A site built largely from the sides of helices poses a chemical problem: the backbone has spent most of its hydrogen bonds on itself, so a binder must recognize side chains. Here those included leucines, alanines and aromatic rings, interspersed with threonines and positive charges. The target was a calponin-homology (CH) domain-containing protein from Amphimedon queenslandica, and the binder was a 74-residue miniprotein. All structures and outcomes here were computed, not measured.

Target sequence: MDGPDNLLETQAGRSALRVTTTAYTKWINAHFKAAGEEELTDLFNDLRDGSKLMTLIEILTGTKLVREKGKTRNHHMINITTVIDFLQSKEKIDLVGITSSGIADGNQTLTLGLIWKLILRYQVLIIT

Starting binder: EEEEEEEVEEEFAYLKFNIPEIVEHNFRFLGFDFGSSSSSSEEEEEEIEREKEILARFLIRVWKDEKKEIKKAQ

Folding the sequences together gives this model.
Amino acid sequence: MDGPDNLLETQAGRSALRVTTTAYTKWINAHFKAAGEEELTDLFNDLRDGSKLMTLIEILTGTKLVREKGKTRNHHMINITTVIDFLQSKEKIDLVGITSSGIADGNQTLTLGLIWKLILRYQVLIIT
Amino acid sequence: EEEEEEEVEEEFAYLKFNIPEIVEHNFRFLGFDFGSSSSSSEEEEEEIEREKEILARFLIRVWKDEKKEIKKAQ
């Protein structure tokens, strides 16, 4: 909720956001480091183009995804849509409410929500 | 150097004493239960609590690993 009681405006909410962002970035970077990929430095900005998300999915699932070569926002949204469609159709992950435009814009809530779904699916499934 | 160690120690202390609040903020504010918010069965409530426990353990593990990395850099 973006009203007067926005949790991001409190110190507790800012600390929770910061801790969560740091933890998710380290999780991704552990996978990237193991695969020889360049690590992220700014979670919300680095995932906007869709290419690093595709790399993450390829690492987590062992598949190959087709990438758009262009650098416009539309090309970024096509890449992100490819990721979302793959996760929903092949991996059966429910991503209702997560939009390609939100990820392309660096929306913190949507970006963290997407990464949490990945952590939940791939962290827990490895254990089982 | 010394400032980074103090920041990690403060964040680790915050995490240690505030795990339930951090987890609740993530599930309420960040929408971590997408797709299941309109249903309220006992099975769904148990799954949400399991997911909260998973997040709590994940956060603790990350911060413990970060504390080790800071010490190694000294």
């Amino acid at each position: 909720m973006d009203g007067p009681d926005n949790l991001l405006e409190t110190q507790a909410g800012r600390s929770a956001l910061r801790v969560t962002t740091t933890a998710y970035t380290k999780w991704i970077n552990a996978h990237f480091k193991a695969a020889g990929e360049e690590e992220l430095t700014d979670l919300f900005n680095d995932l906007r183009d869709g290419s690093k998300l595709m790399t993450l999915i390829e690492i987590l699932t062992g598949t190959k995804l087709v990438r758009e070569k262009g650098k416009t926002r539309n090309h970024h949204m096509i890449n992100i849509t490819t990721v979302i469609d793959f996760l929903q159709s092949k991996e059966k992950i429910d991503l209702v409410g997560i939009t390609s435009s939100g990820i392309a814009d660096g929306n913190q809530t949507l970006t963290l929500g997407l990464i949490w779904k990945l952590i939940l699916r791939y962290q827990v499934l490895i254990i089982t | 150097e010394e400032e980074e160690e103090e920041e990690v120690e403060e964040e680790f202390a915050y995490l240690k004493f505030n795990i339930p609040e951090i987890v609740e903020h993530n599930f309420r504010f960040l929408g971590f239960d997408f797709g299941s918010s309109s249903s309220s069965s006992e099975e769904e409530e148990e799954e949400i609590e399991r997911e909260k426990e998973i997040l709590a353990r994940f956060l603790i593990r990350v911060w413990k690993d970060e504390k080790k990395e800071i010490k190694k850099a000294q």

In the starting model, the binder's first helix ran from the target's Arg18 and Val19 toward Leu7 and Leu8. A loop reached the target's Trp116 and Lys117, and the second helix stretched from the target's Leu120 to Lys26. Each round altered the current lead, initially this design, and was compared with it.

Round 1 examined F58Q, and the predicted result was a large loss of binding. The binder's Phe58, on the second helix, had nestled among the target's Ala23, Tyr24, Trp27 and Ile119. The variant could not be placed reliably, plausibly because a polar amide is a poor substitute for a ring in such nonpolar surroundings.

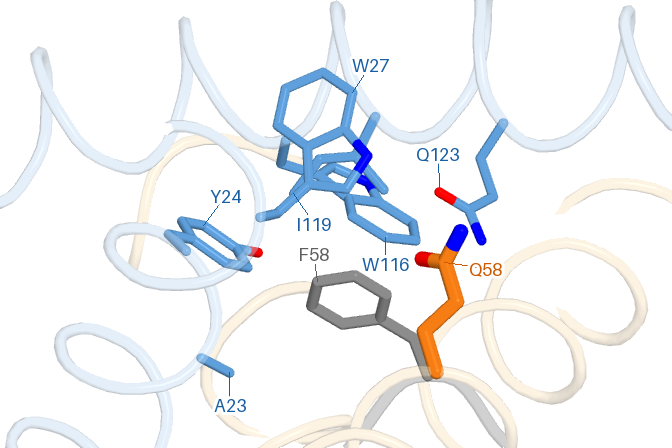
F58Q laid onto the earlier pose near the target's Ala23, Tyr24, Trp27 and Ile119, with the old side chain gray, the new one orange and target residues blue. These views use one predicted model apiece and draw its polar contacts as dashes; the text counts only contacts that most of the models share.

In round 2 the binder was modified through F29L, and its predicted affinity held about steady. On the first helix, Phe29 had touched the target's Leu7 and Leu8, whereas leucine kept only Leu7. Nearby contacts rearranged, with the binder's Phe32 gaining the target's Thr20 and Leu112. A smaller hydrophobe apparently sufficed, but the swap was not kept.

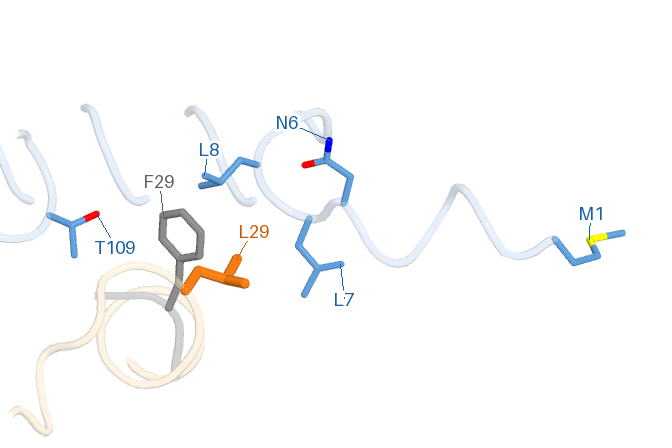
F29L beside the target's Leu7, Leu8 and Thr109.

The round 3 variant, E7L with I22M, was modelled as a worse binder than the current lead. Both sites lay on the first helix. Glu7 had grazed the target's Arg18, while leucine found no lasting partner, and Met22 met the target's Ala16 just as isoleucine had. Several contacts elsewhere faded, and neither swap could be blamed alone.

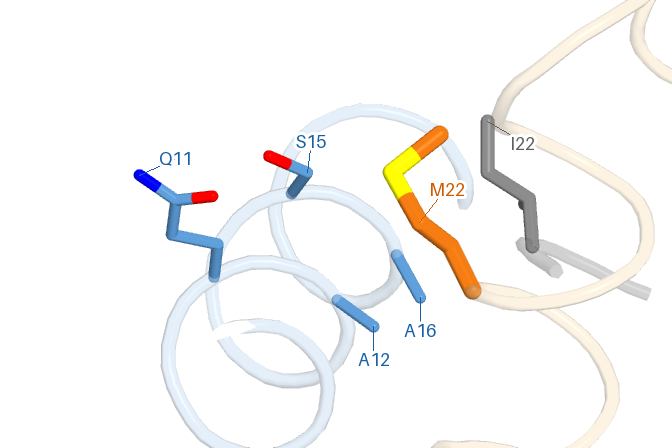
I22M near the target's Ala12, Ser15 and Ala16.

In round 4, L15V with L55I was predicted to weaken binding severely. The binder's Leu15 had rested on the target's Val19 and its Leu55 on Trp116, one from each helix, and no dependable complex emerged after the swaps. Valine and isoleucine branch close to the backbone and suit helices less well than leucine, so either may have spoiled the fit.

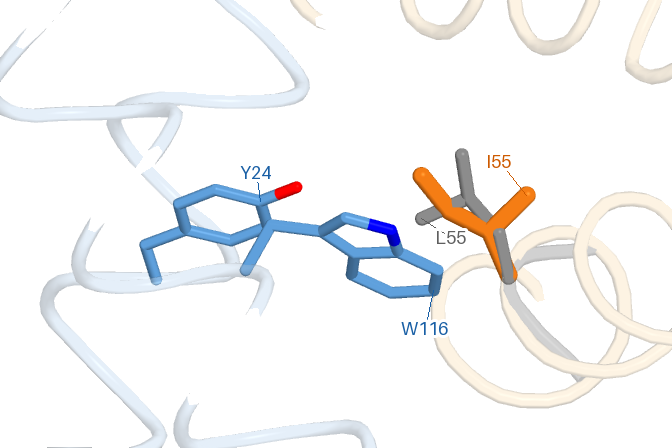
L55I near the target's Tyr24 and Trp116.

Introducing F29K in round 5 sharply lowered predicted binding. Lysine brought a charge to the position facing the target's Leu7 and Leu8, and the model settled on no trustworthy arrangement. Since leucine had been tolerated, the likely requirement was nonpolar character rather than a ring.

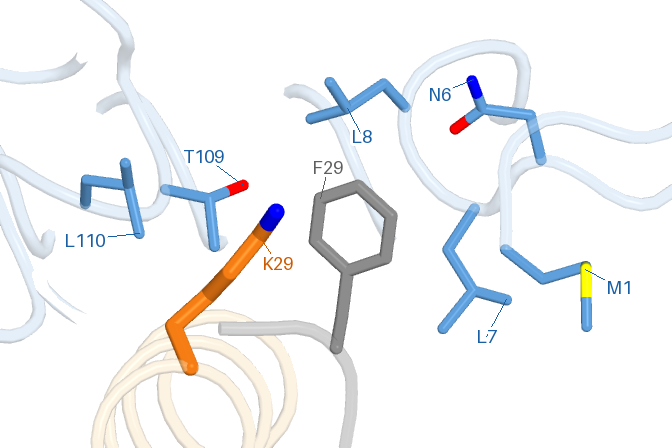
F29K laid onto the earlier pose near the target's Leu7 and Leu8.

Given F34W and L59S in round 6, computed binding dropped steeply. Phe34, in the binder's loop, had leaned on the target's Lys117, while Leu59 on the second helix only brushed the target's Ala23. The variant's placement was uncertain. Tryptophan might have crowded the loop, or serine might have loosened the binder's own fold.

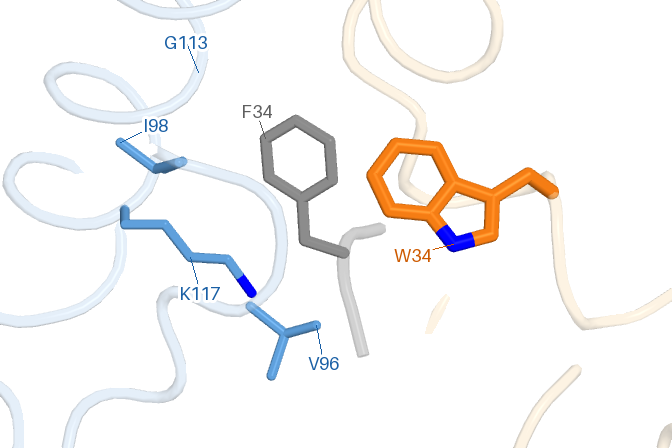
F34W laid onto the earlier pose near the target's Ile98, Gly113 and Lys117.

Round 7 examined W63Y, and the predicted result was a gain over the current lead. Trp63, on the second helix, had made no persistent contact, but tyrosine settled against the target's Val19 and Thr22. The smaller ring seemed to fit where the indole had not. Although the binder's Phe34 left the target's Lys117, this variant became the current lead.

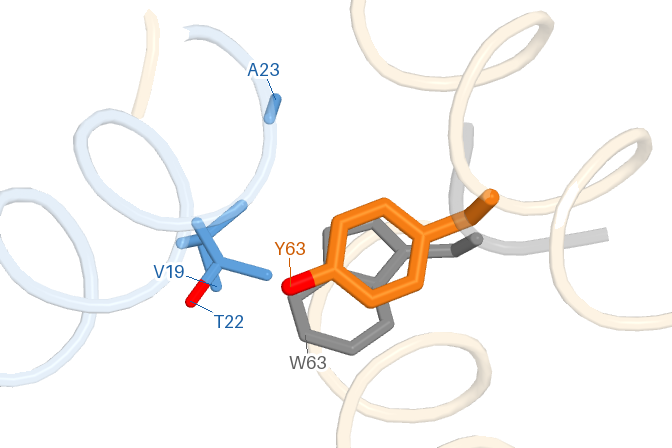
W63Y beside the target's Val19, Thr22 and Ala23.

Round 8 modified the binder through E51Q, and its expected affinity stayed about level. On the second helix, glutamine preserved the glutamate's contact with the target's Leu120 and added a hydrogen bond to Trp116. Such a bond may bring little benefit when it replaces bonds to water. The swap was set aside.

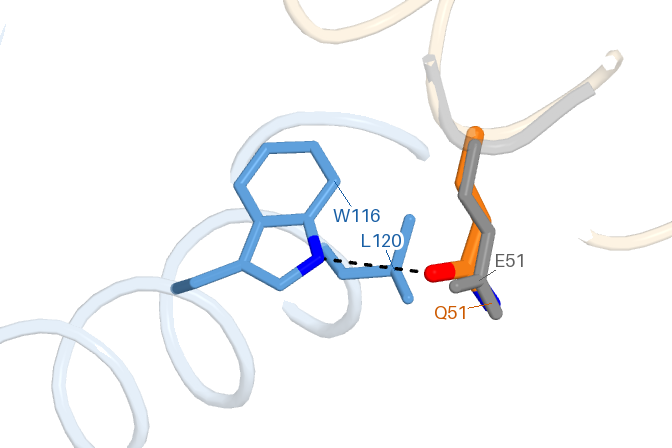
E51Q beside the target's Trp116 and Leu120.

With H25N and Y63L, the round 9 variant was a poorer predicted binder than the current lead. His25, on the first helix, had covered the target's Gly13 and Ala16, whereas asparagine touched Leu7 instead. Leu63 kept the target's Val19 but lost Thr22. The binder shifted, and its Glu66 replaced its Glu7 as a salt-bridge partner of the target's Arg18. Losing either ring could have unsettled it.

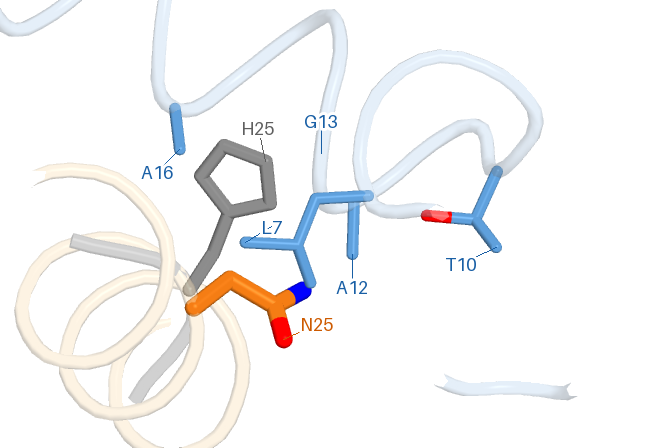
H25N near the target's Leu7, Gly13 and Ala16.

In round 10, G31P with Y63F was predicted to weaken binding. Phe63 retained the target's Val19 and Thr22. In the loop, Gly31 had skimmed the target's Thr109, while proline met Gly97 and Ile98. The binder's Asn26, however, lost its hydrogen bond to the target's Thr20. Proline's rigid backbone may have disturbed the adjoining helix, though the missing tyrosine hydroxyl could also have mattered.

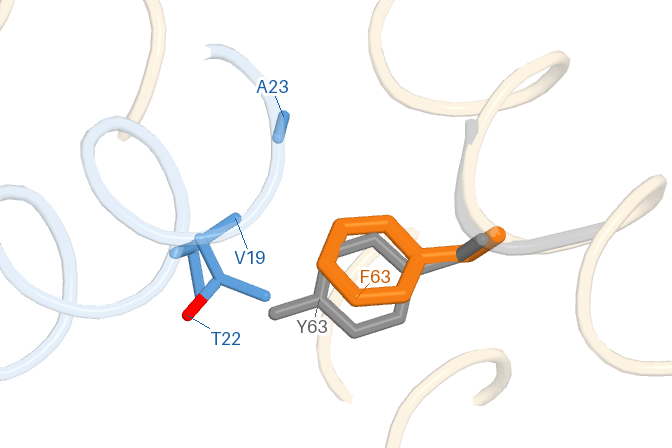
Y63F beside the target's Val19, Thr22 and Ala23.

Introducing L55W in round 11 lowered modelled binding. Tryptophan kept leucine's contact with the target's Trp116, reached Thr20 and Tyr24, and formed a hydrogen bond to Tyr24. Yet the binder's Phe27 came off the target's Trp116, and its Phe58 off Ala23. The bulky ring probably made room at its neighbors' expense, a reminder that new contacts can carry a cost.

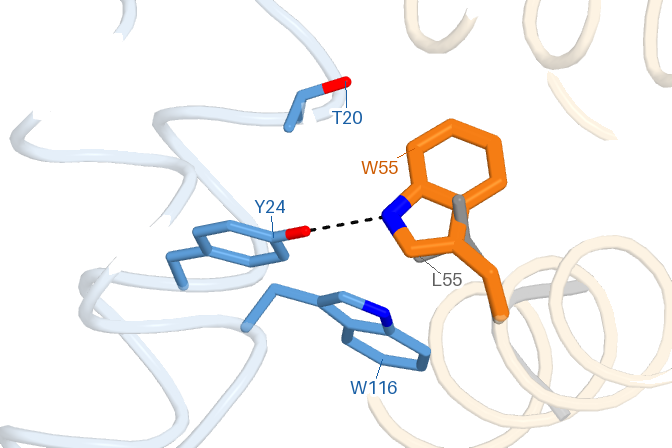
L55W among the target's Thr20, Tyr24 and Trp116.

Given H25F and S40M in round 12, predicted binding rose. Phe25 kept histidine's contacts with the target's Gly13 and Ala16 and extended them to Leu7, Leu8 and Leu17. Small residues leave room on a helix face for a flat, nonpolar ring. Loop position 40 had no stable target contact before or after, making Phe25 the likelier cause, though it was not tested alone. Both swaps entered the current lead.

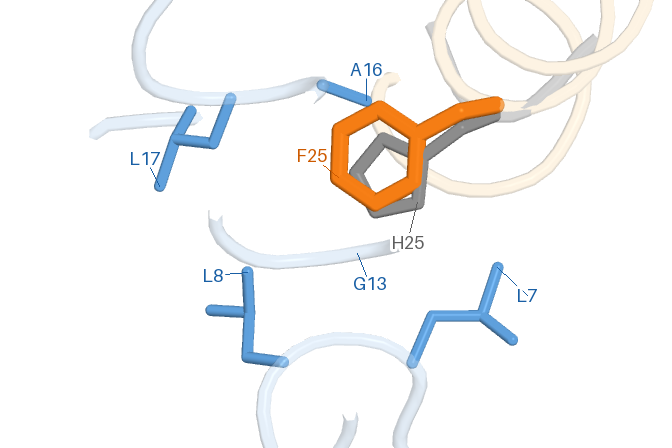
H25F among the target's Leu7, Leu8, Gly13, Ala16 and Leu17.

Round 13 examined F27A with F29I, and the computed result was a loss relative to the current lead. On the first helix, alanine gave up Phe27's contact with the target's Trp116, and Ile29 touched the target's Thr109 where phenylalanine had touched Leu8. The binder's Phe32 also lost the target's Leu112 and Gly113. Together the swaps appeared to thin the hydrophobic cluster.

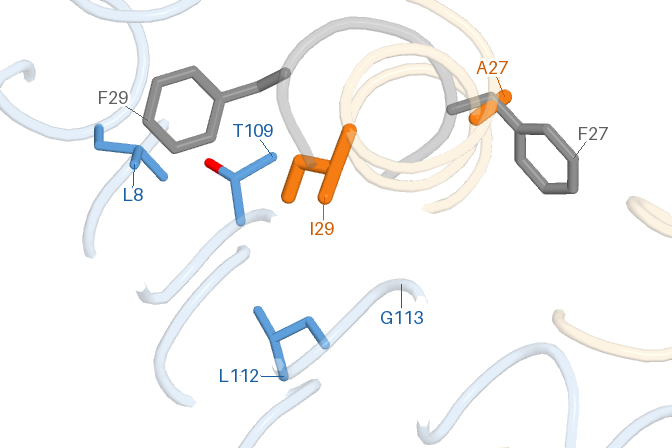
F29I and F27A near the target's Leu8, Thr109, Leu112 and Gly113, with the old binder laid onto the new pose.

In round 14 the binder was modified through E4A and F58K, and its predicted affinity fell a long way. No credible complex was found. Glu4, early in the first helix, had made no regular target contact, whereas Phe58 had sat among the target's Ala23, Tyr24, Trp27 and Ile119. Given the glutamine result in round 1, losing that ring was the probable cause.

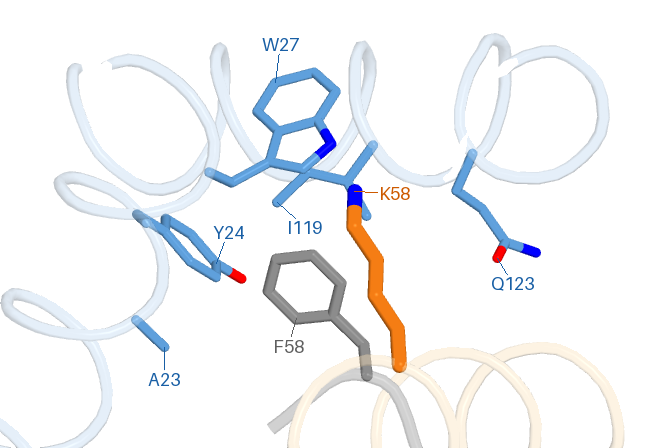
F58K laid onto the earlier pose near the target's Ala23, Tyr24, Trp27 and Ile119.

The E11D variant of round 15 was modelled as about as good a binder as the current lead. Aspartate preserved this first-helix salt bridge to the target's Arg18 but gave up glutamate's packing against Arg18 and Val19. That packing evidently added little. Glutamate was retained.

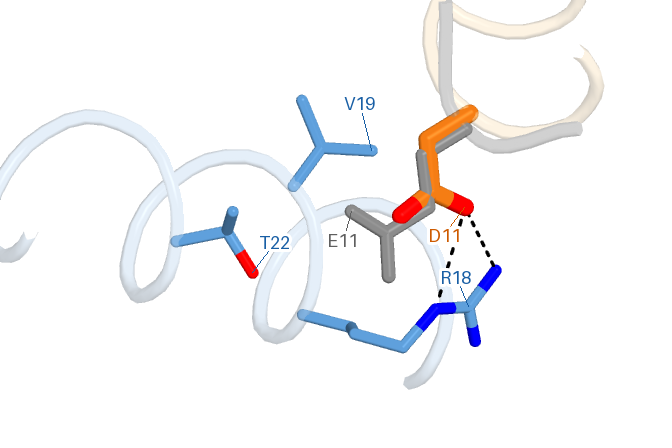
E11D near the target's Arg18, Val19 and Thr22.

In round 16, E51Q with E66M was predicted to strengthen binding. On the second helix, Gln51 still touched the target's Leu120, and Met66 lay against the target's Lys26 without glutamate's salt bridge. Methionine can suit the hydrocarbon stem of a lysine. Elsewhere, the binder's Asn26 gained a hydrogen bond to the target's Tyr24, while its Tyr63 lost Val19. E51Q alone had been neutral in an earlier lead, hinting at Met66 or the combination without settling the matter. Both swaps were kept.

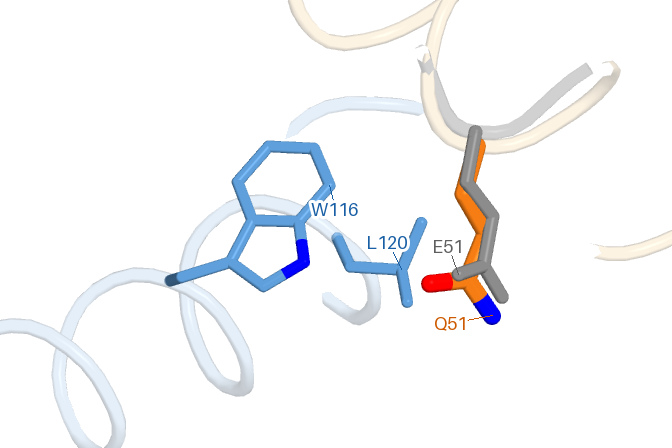
E51Q near the target's Trp116 and Leu120.

The best design thus carried H25F, S40M, E51Q, W63Y and E66M. Its interface was confidently modelled, and it was predicted to bind far better than the starting design.

Final binder: EEEEEEEVEEEFAYLKFNIPEIVEFNFRFLGFDFGSSSSMSEEEEEEIERQKEILARFLIRVYKDMKKEIKKAQ

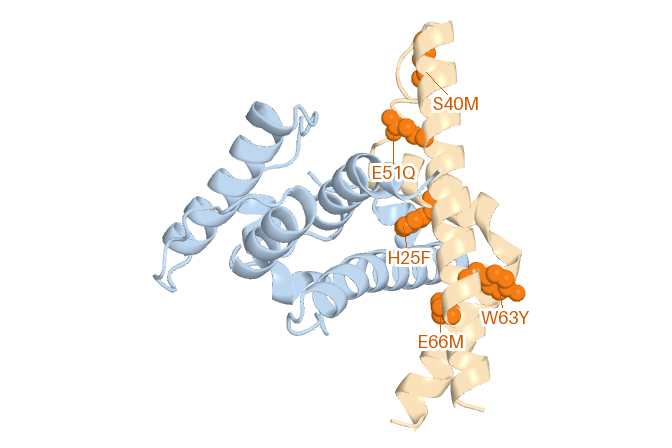
The whole final complex, with the target pale blue, the binder pale orange and side chains that differ from the start as orange spheres.

For this target, the predictions favored a broad hydrophobic face. The clearest need was the binder's Phe58 against the target's Ala23, Tyr24, Trp27 and Ile119. The target's Leu7 and Leu8 patch suited phenylalanine at binder position 25 and phenylalanine or leucine at 29, while its Trp116 was covered by the binder's Phe27, Phe32, Ile54 and Leu55. Tyrosine was preferred to tryptophan at 63, although its contacts did not all persist.

Among polar features, the best model kept an acid at binder position 11 near the target's Arg18, and the binder's Asn26 bonded to the target's Thr20 and Tyr24. Uncharged residues at 51 and 66 were favored together, with the binder's Glu69 pairing with the target's Lys26. The predictions argued against glutamine or lysine at 58, lysine at 29 and tryptophan at 55. More tentatively, since these came in pairs, they discouraged proline at 31, alanine at 27 and beta-branched residues at 15 and 55.